The target was dehydrogenase/reductase SDR family member 11 from Mytilus, possibly a single domain of it: MKFFEVNVMALCLCTRESVKMMRANGVDDGHIININSLSGHRCGKAHFYSATKHAVTALTEGIRWELREINSHIKITSISPGLVKTNFAYTAVGEAAAEECYSTRQSLDPQDIANAIETVLSYPSHVQVSEMMIRPTEQVV

The starting design was an 80-residue minibinder: MKDYIFKKNEDGSWELVGVRLYKPLSPEAGKASGHIVRRPEGKLIFRASPDNEILLEILRSMSSNPELLEELDSDDEELF

A model of the two together, with the target as the first chain:
Amino acid sequence: MKFFEVNVMALCLCTRESVKMMRANGVDDGHIININSLSGHRCGKAHFYSATKHAVTALTEGIRWELREINSHIKITSISPGLVKTNFAYTAVGEAAAEECYSTRQSLDPQDIANAIETVLSYPSHVQVSEMMIRPTEQVV
Amino acid sequence: MKDYIFKKNEDGSWELVGVRLYKPLSPEAGKASGHIVRRPEGKLIFRASPDNEILLEILRSMSSNPELLEELDSDDEELF
Repeated sequence: MKFFEVNVMALCLCTRESVKMMRANGVDDGHIININSLSGHRCGKAHFYSATKHAVTALTEGIRWELREINSHIKITSISPGLVKTNFAYTAVGEAAAEECYSTRQSLDPQDIANAIETVLSYPSHVQVSEMMIRPTEQVV
Repeated sequence: MKDYIFKKNEDGSWELVGVRLYKPLSPEAGKASGHIVRRPEGKLIFRASPDNEILLEILRSMSSNPELLEELDSDDEELF
């Protein structure tokens, strides 16, 4: 499995299908929110992952521009979180590795991302939140 | 992929009101982790791969009735 196939190509196609379906159903004021990453704005040790998230940043902006050029009012937002504490991490990397990660670093909770989504959706139709980067206060990078 | 459909209640909370299989127009789009779509009429759709556990944890945090996520695995809900 390639990072680009899942993070870039599949997401781009899924986004275009969502736009196409909204417009086909007469929806021209919808809102798409892509969950990105701080890795889309700075390159870390996982450089291939970071490259794919940078591509998401660029494609989100490019699709925003295309929507304006076709006179659509559909909005598109990238939310880029830092470290998020999830139950999935314990399954994916094992309890000891997850415990070490979360015990040495401040993290966001999934509720913090849910609140970010609500905040983005709260803006009126004339406001396009294009990017929201959110990190634990103590996360330097 | 699945569409998890939310309605906003009068008290401001989001209530999960349906789950539907999403059949992508292109098979390659079906590999996506997912995203969130706001529709007019106040409905919110989390379009997610069932393998995207992070997005699923986010929607559980958002839902006023998260216990229904484990019970809702139906393709009989009307989407849109």

At the site, the binder's third strand paired with the target strand running from H31 to I35. On one side, binder loop and strand residues met the target helix carrying A10, C14, E17 and M22. On the other, the binder's first helix lay across the target's T86–F88 loop and the helix carrying P110, I113 and I117. All structures and binding outcomes here were predicted by computer, and none was measured.

The first candidate was A32D, at a loop alanine that rested against target A10 and C14. It was predicted to perform better than the starting design and became the running best. D32 gave up those contacts for a backbone hydrogen bond to target K53. Nearby, binder S33 bonded to target K53, G34 to the backbone of target I35, and H35 to target N34. The gain probably came from a rearranged loop that extended the strand pairing.

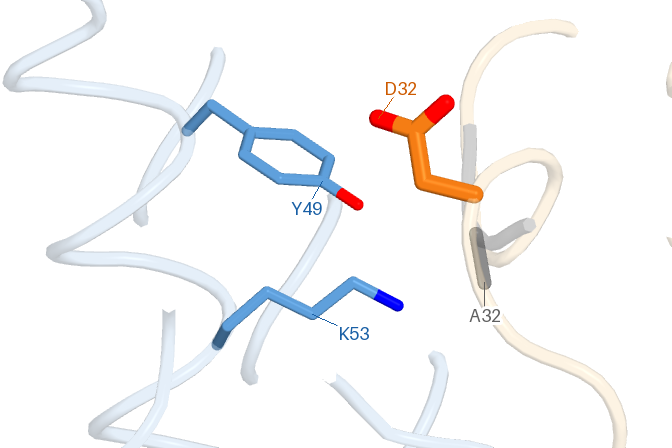
A32D beside target Y49 and K53, with the old side chain in gray, the new one in orange and target residues in blue. Throughout, dashed lines are the polar contacts of just the one model drawn; the discussion ignores those that don't recur across predictions.

In I36Y+S61M, strand residue I36 had paired with target I33 and nestled against I33, I35 and I117, while helix residue S61 had touched target Q111. The modelled complex showed greatly impaired binding. The binder could not be placed reliably. Either larger side chain may have crowded the interface.

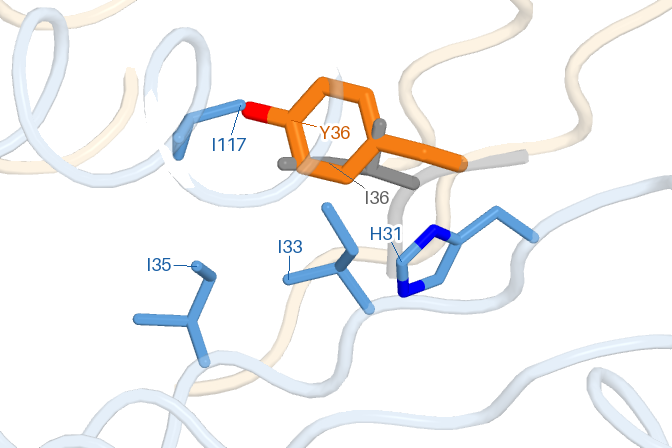
I36Y with target H31, I33, I35 and I117.

G34T replaced the glycine whose backbone bonded to target I35. Predicted binding declined. T34 only grazed target L11, I33 and N34, and the bond to I35 disappeared, as did those made by binder S33 and H35. A branched side chain was probably hard to accommodate where the strands met.

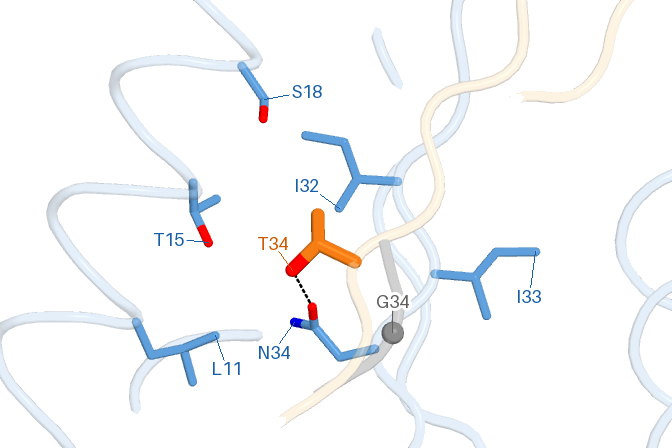
G34T with target L11, I32, I33 and N34.

I36F+I58F changed the strand isoleucine lying against target I33, I35 and I117 and a helix isoleucine lying against target P110 and I113. The binder's predicted hold loosened sharply. F36 kept its backbone pairing but lost target I35, and F58 lost target P110. Rigid rings may have fitted this hydrophobic patch less well than isoleucine, though the two edits could not be judged separately.

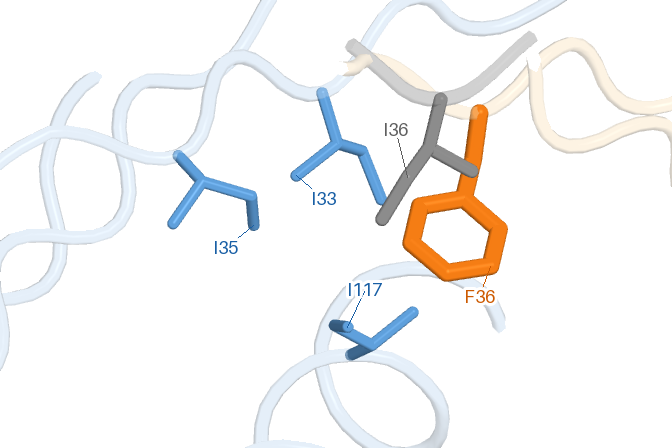
I36F with target I33, I35 and I117.

G30K+G34N replaced a loop glycine that brushed target N7 and A10, along with the glycine bonded to target I35. This variant was predicted to perform far worse than the running best. Neither new residue kept a lasting contact, and binder D32 and S33 lost their bonds to target K53. Glycine allows backbone shapes that most residues resist, which this stretch may have needed.

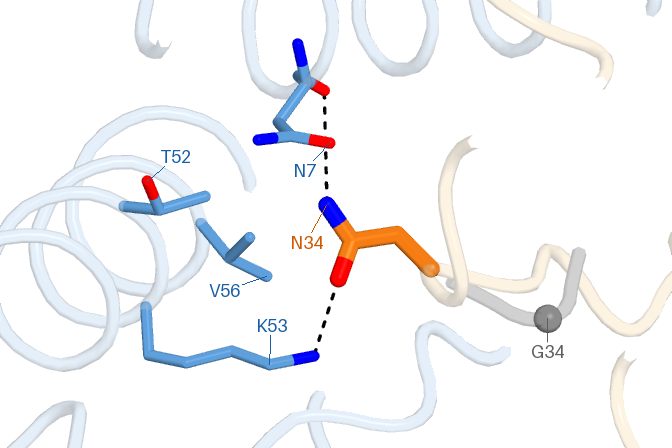
G34N with target N7, T52, K53 and V56.

L55V shortened a helix leucine that reached target I35. The computed complex showed severely impaired binding. V55 no longer engaged the target, and the contacts of binder I36 with target I35 and binder I54 with target V84 also vanished. Valine probably fell short of the hydrophobic cluster, and it is less comfortable in a helix than leucine.

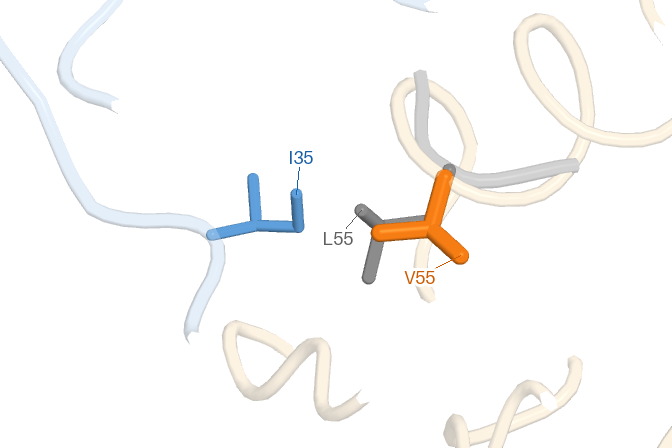
L55V with target I35.

I54L+M62L altered two helix residues, I54 against target V84 and T86, and M62 against target A114 and I117. Predicted binding improved, and both edits were carried into the running best. L54 kept the same partners, while L62 touched target A114 and E118. These modest changes did not clearly explain the gain. Leucine favors helices more than isoleucine and is less flexible than methionine, so either edit could have helped.

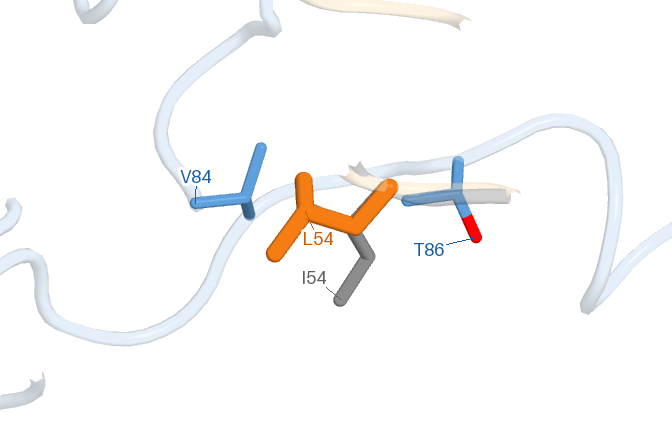
I54L with target V84 and T86.

Y22N+H35V replaced two strand residues. Y22 had lain against target C14 and E17, hydrogen bonding to the latter, and H35 had touched target C14 and T15 while bonding to S18 and N34. The modelled hold loosened greatly. N22 fell out of contact, and V35 merely skimmed target I33 and N34. Both replacements probably lacked the necessary reach, and valine's side chain cannot form hydrogen bonds.

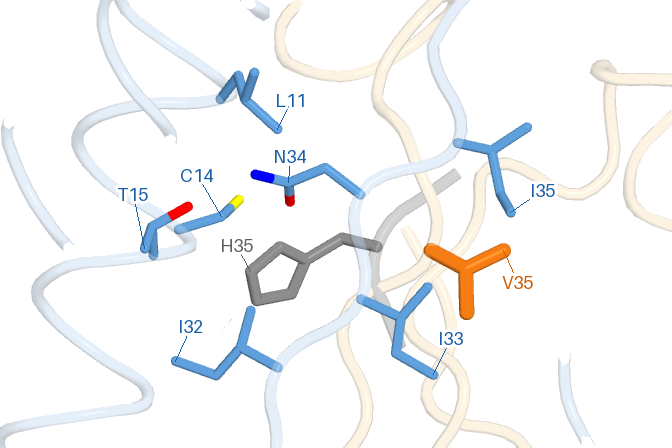
H35V with target C14, T15, I33 and N34.

H35Q+E41D changed the same histidine, bonded to target S18 and N34, and a loop glutamate with no regular target partner. The variant was predicted to perform about on par with the running best and was not kept. Q35 touched target C14 and I32 and bonded to T15 and N34, while D41 stayed unengaged. Glutamine's similar reach and polarity apparently let it stand in for histidine.

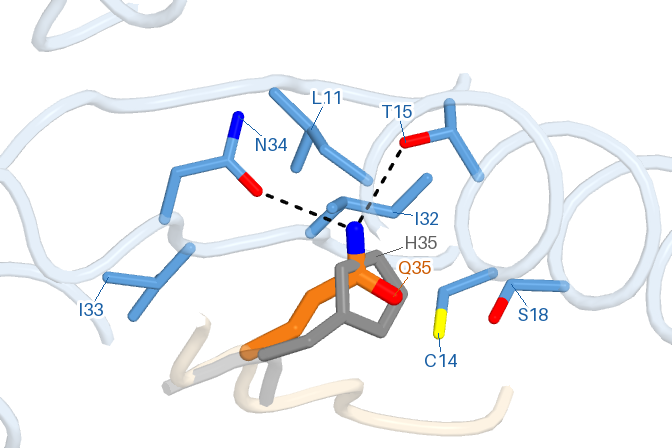
H35Q with target C14, T15, S18, I32 and N34.

E57D+I58R altered neighbors on the helix. E57 had lain along target T86, N87 and P110 and bonded to the N87 backbone, and I58 had met target P110 and I113. The predicted complex showed greatly impaired binding. No trustworthy arrangement emerged. Aspartate may have been too short to reach the target loop, and arginine would have brought a charge into a hydrophobic patch.

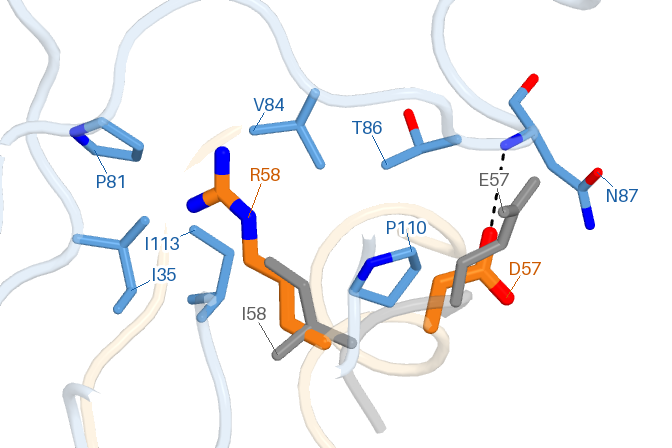
E57D+I58R with target T86, N87, P110 and I113.

W14R+S61Q replaced a strand tryptophan resting on target E118 and the serine beside target Q111. Computed binding declined steeply. The binder's position was too uncertain to read contacts from, so any attraction between R14 and target E118 remained speculative. Losing the tryptophan could have disturbed the binder's fold, or glutamine could have been too bulky.

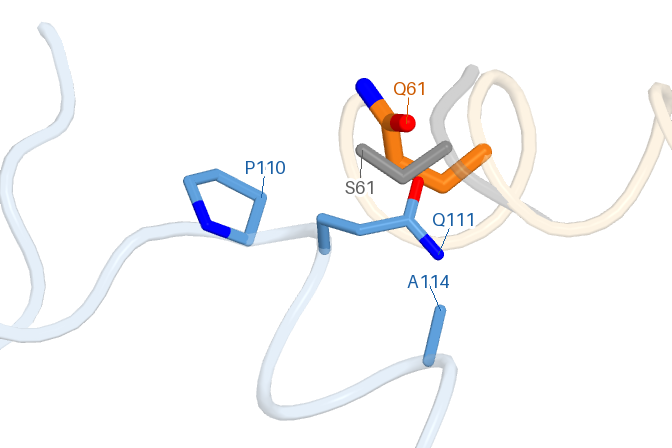
S61Q with target P110, Q111 and A114.

I58L reshaped the helix side chain touching target P110 and I113 without changing its size. The predicted hold loosened. L58 kept target I113 and reached A114 and I117, but left P110. Phenylalanine had also lost that contact, suggesting that isoleucine's branching suited the surface by the proline.

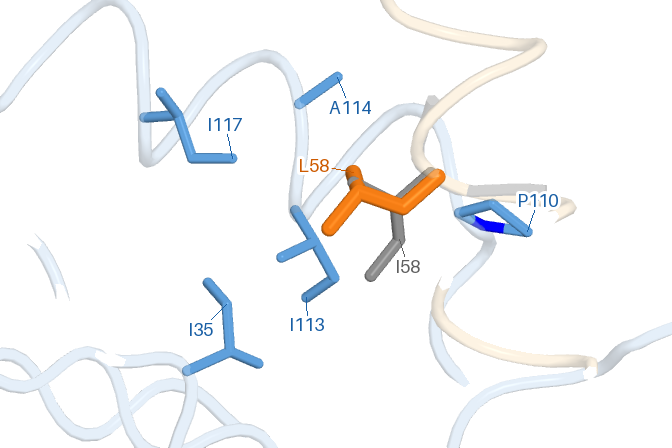
I58L with target P110, I113, A114 and I117.

A29V+L55R changed a loop alanine in light contact with target V6 and A10, and the leucine against target I35. The variant was predicted to perform worse than the running best. V29 settled against target A10. R55 still reached target I35, as valine had not, but put positive charge near target K53. Binder D32 traded its backbone bond to that lysine for a salt bridge. Repulsion or a displaced loop may have outweighed the new contacts.

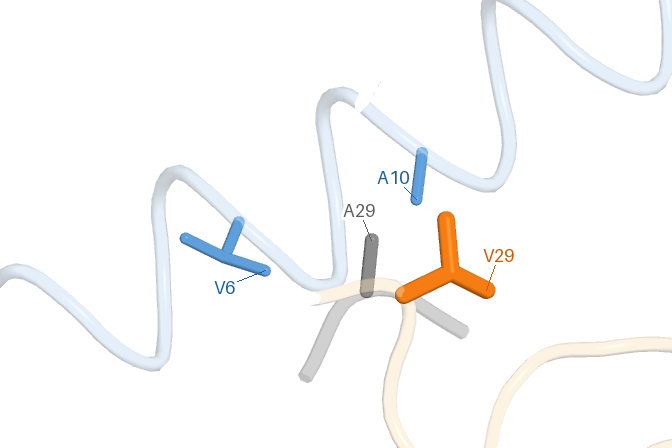
A29V with target V6 and A10.

G34A+S61A put alanine in place of the glycine paired with target I35 and the serine touching target Q111. The modelled complex showed essentially unchanged binding, and the running best stayed as it was. A34 preserved the backbone bond and added side-chain contact with target I35, while A61 still met target Q111. Position 34 apparently had room for a methyl group, whereas threonine and asparagine had broken the pairing.

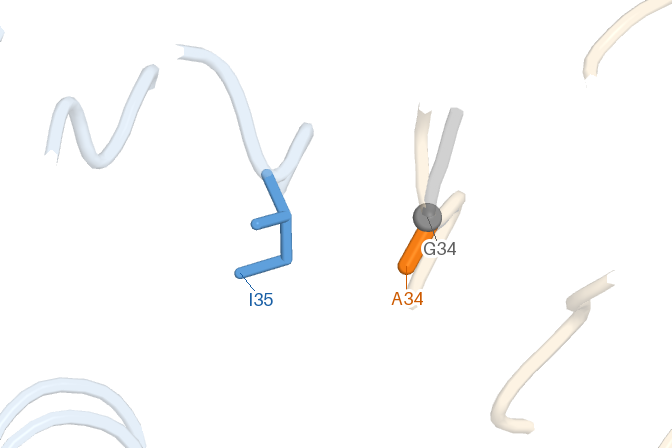
G34A with target I35.

R47N+E57L replaced a strand arginine salt-bridged to target E17 and the glutamate bonded to the backbone of target N87. Predicted binding fell sharply. The binder adopted a different placement, with N47 pairing with target I33 and I35, and L57 touching only target T86 and P110. The lost polar links may have helped to set the original orientation.

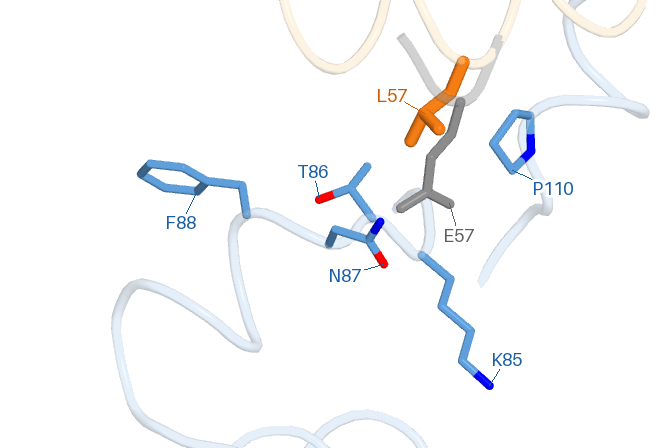
E57L with target T86, N87, F88 and P110.

L44R+S61H changed a strand leucine against target L121 and the serine by target Q111. The computed hold loosened greatly. R44 touched target H31 and L121 and bonded to the D29 backbone, and H61 met target P110 and bonded to Q111. However, the binder shifted, and its H35 lost target T15 and N34. The larger side chains probably gained local contacts at the expense of the overall fit.

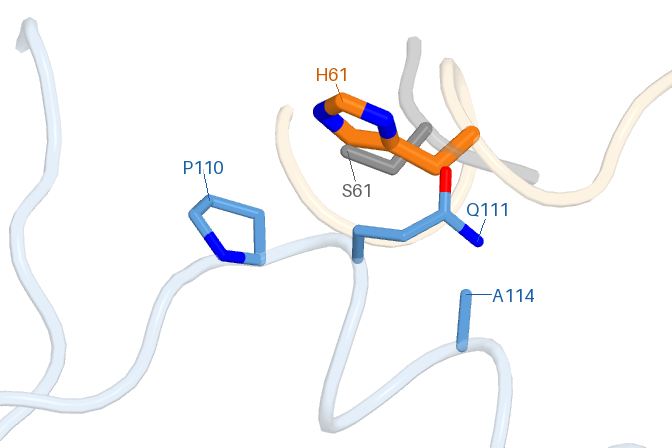
S61H with target P110, Q111 and A114.

R39W+S61A replaced a strand arginine that lightly touched target M21, M22 and N25, together with the serine beside target Q111. The variant was predicted to perform better than the running best, and both edits were kept. W39 lay against target M21, M22, N25 and V27, A61 met target P110 and Q111, and binder R38 gained a bond to the backbone of target D29. A broad ring plausibly suited this largely hydrophobic patch, but neither edit was tried alone.

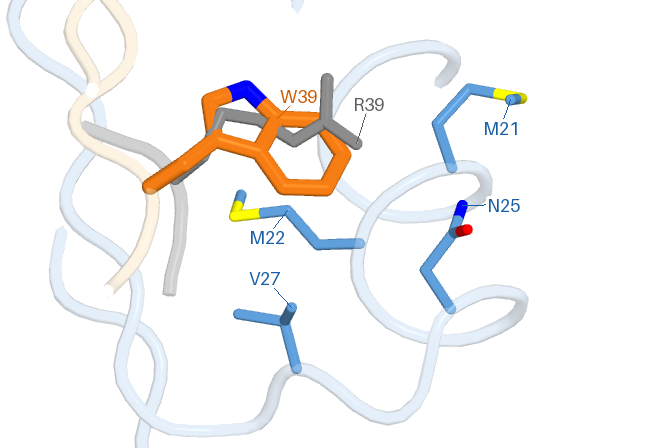
R39W with target M21, M22, N25 and V27.

The best design overall combined A32D+R39W+I54L+S61A+M62L. It had a confidently modelled interface and was predicted to bind far better than the start: MKDYIFKKNEDGSWELVGVRLYKPLSPEAGKDSGHIVRWPEGKLIFRASPDNELLLEILRALSSNPELLEELDSDDEELF

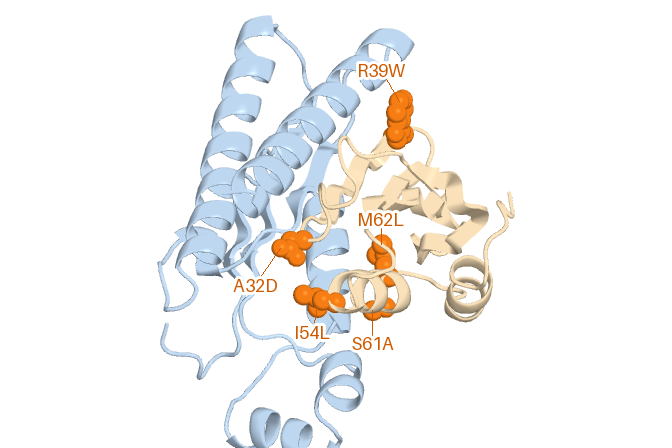
The final complex, with the target in pale blue, the binder in pale orange and side chains that differ from the start as orange spheres.

For this target, the predictions favored a binder strand paired with target H31, I33 and I35, preceded by aspartate at binder position 32. Along that strand, they favored glycine or alanine at 34, histidine or glutamine at 35, isoleucine at 36, and tryptophan at 39 over the target's methionines. On the binder helix, they favored leucine at 55 against target I35, isoleucine at 58 against target P110, glutamate at 57 to reach the backbone of target N87, and a small residue at 61. Leucines at 54 and 62 were supported as a pair.

The predictions argued against threonine at binder position 34, valine at 55 and leucine at 58. With less certainty, because the edits came in pairs, they also disfavored aromatic rings at 36 and 58, bulk at 61, positive charge at 55 or 58, and giving up the polar links from binder Y22 and R47 to target E17.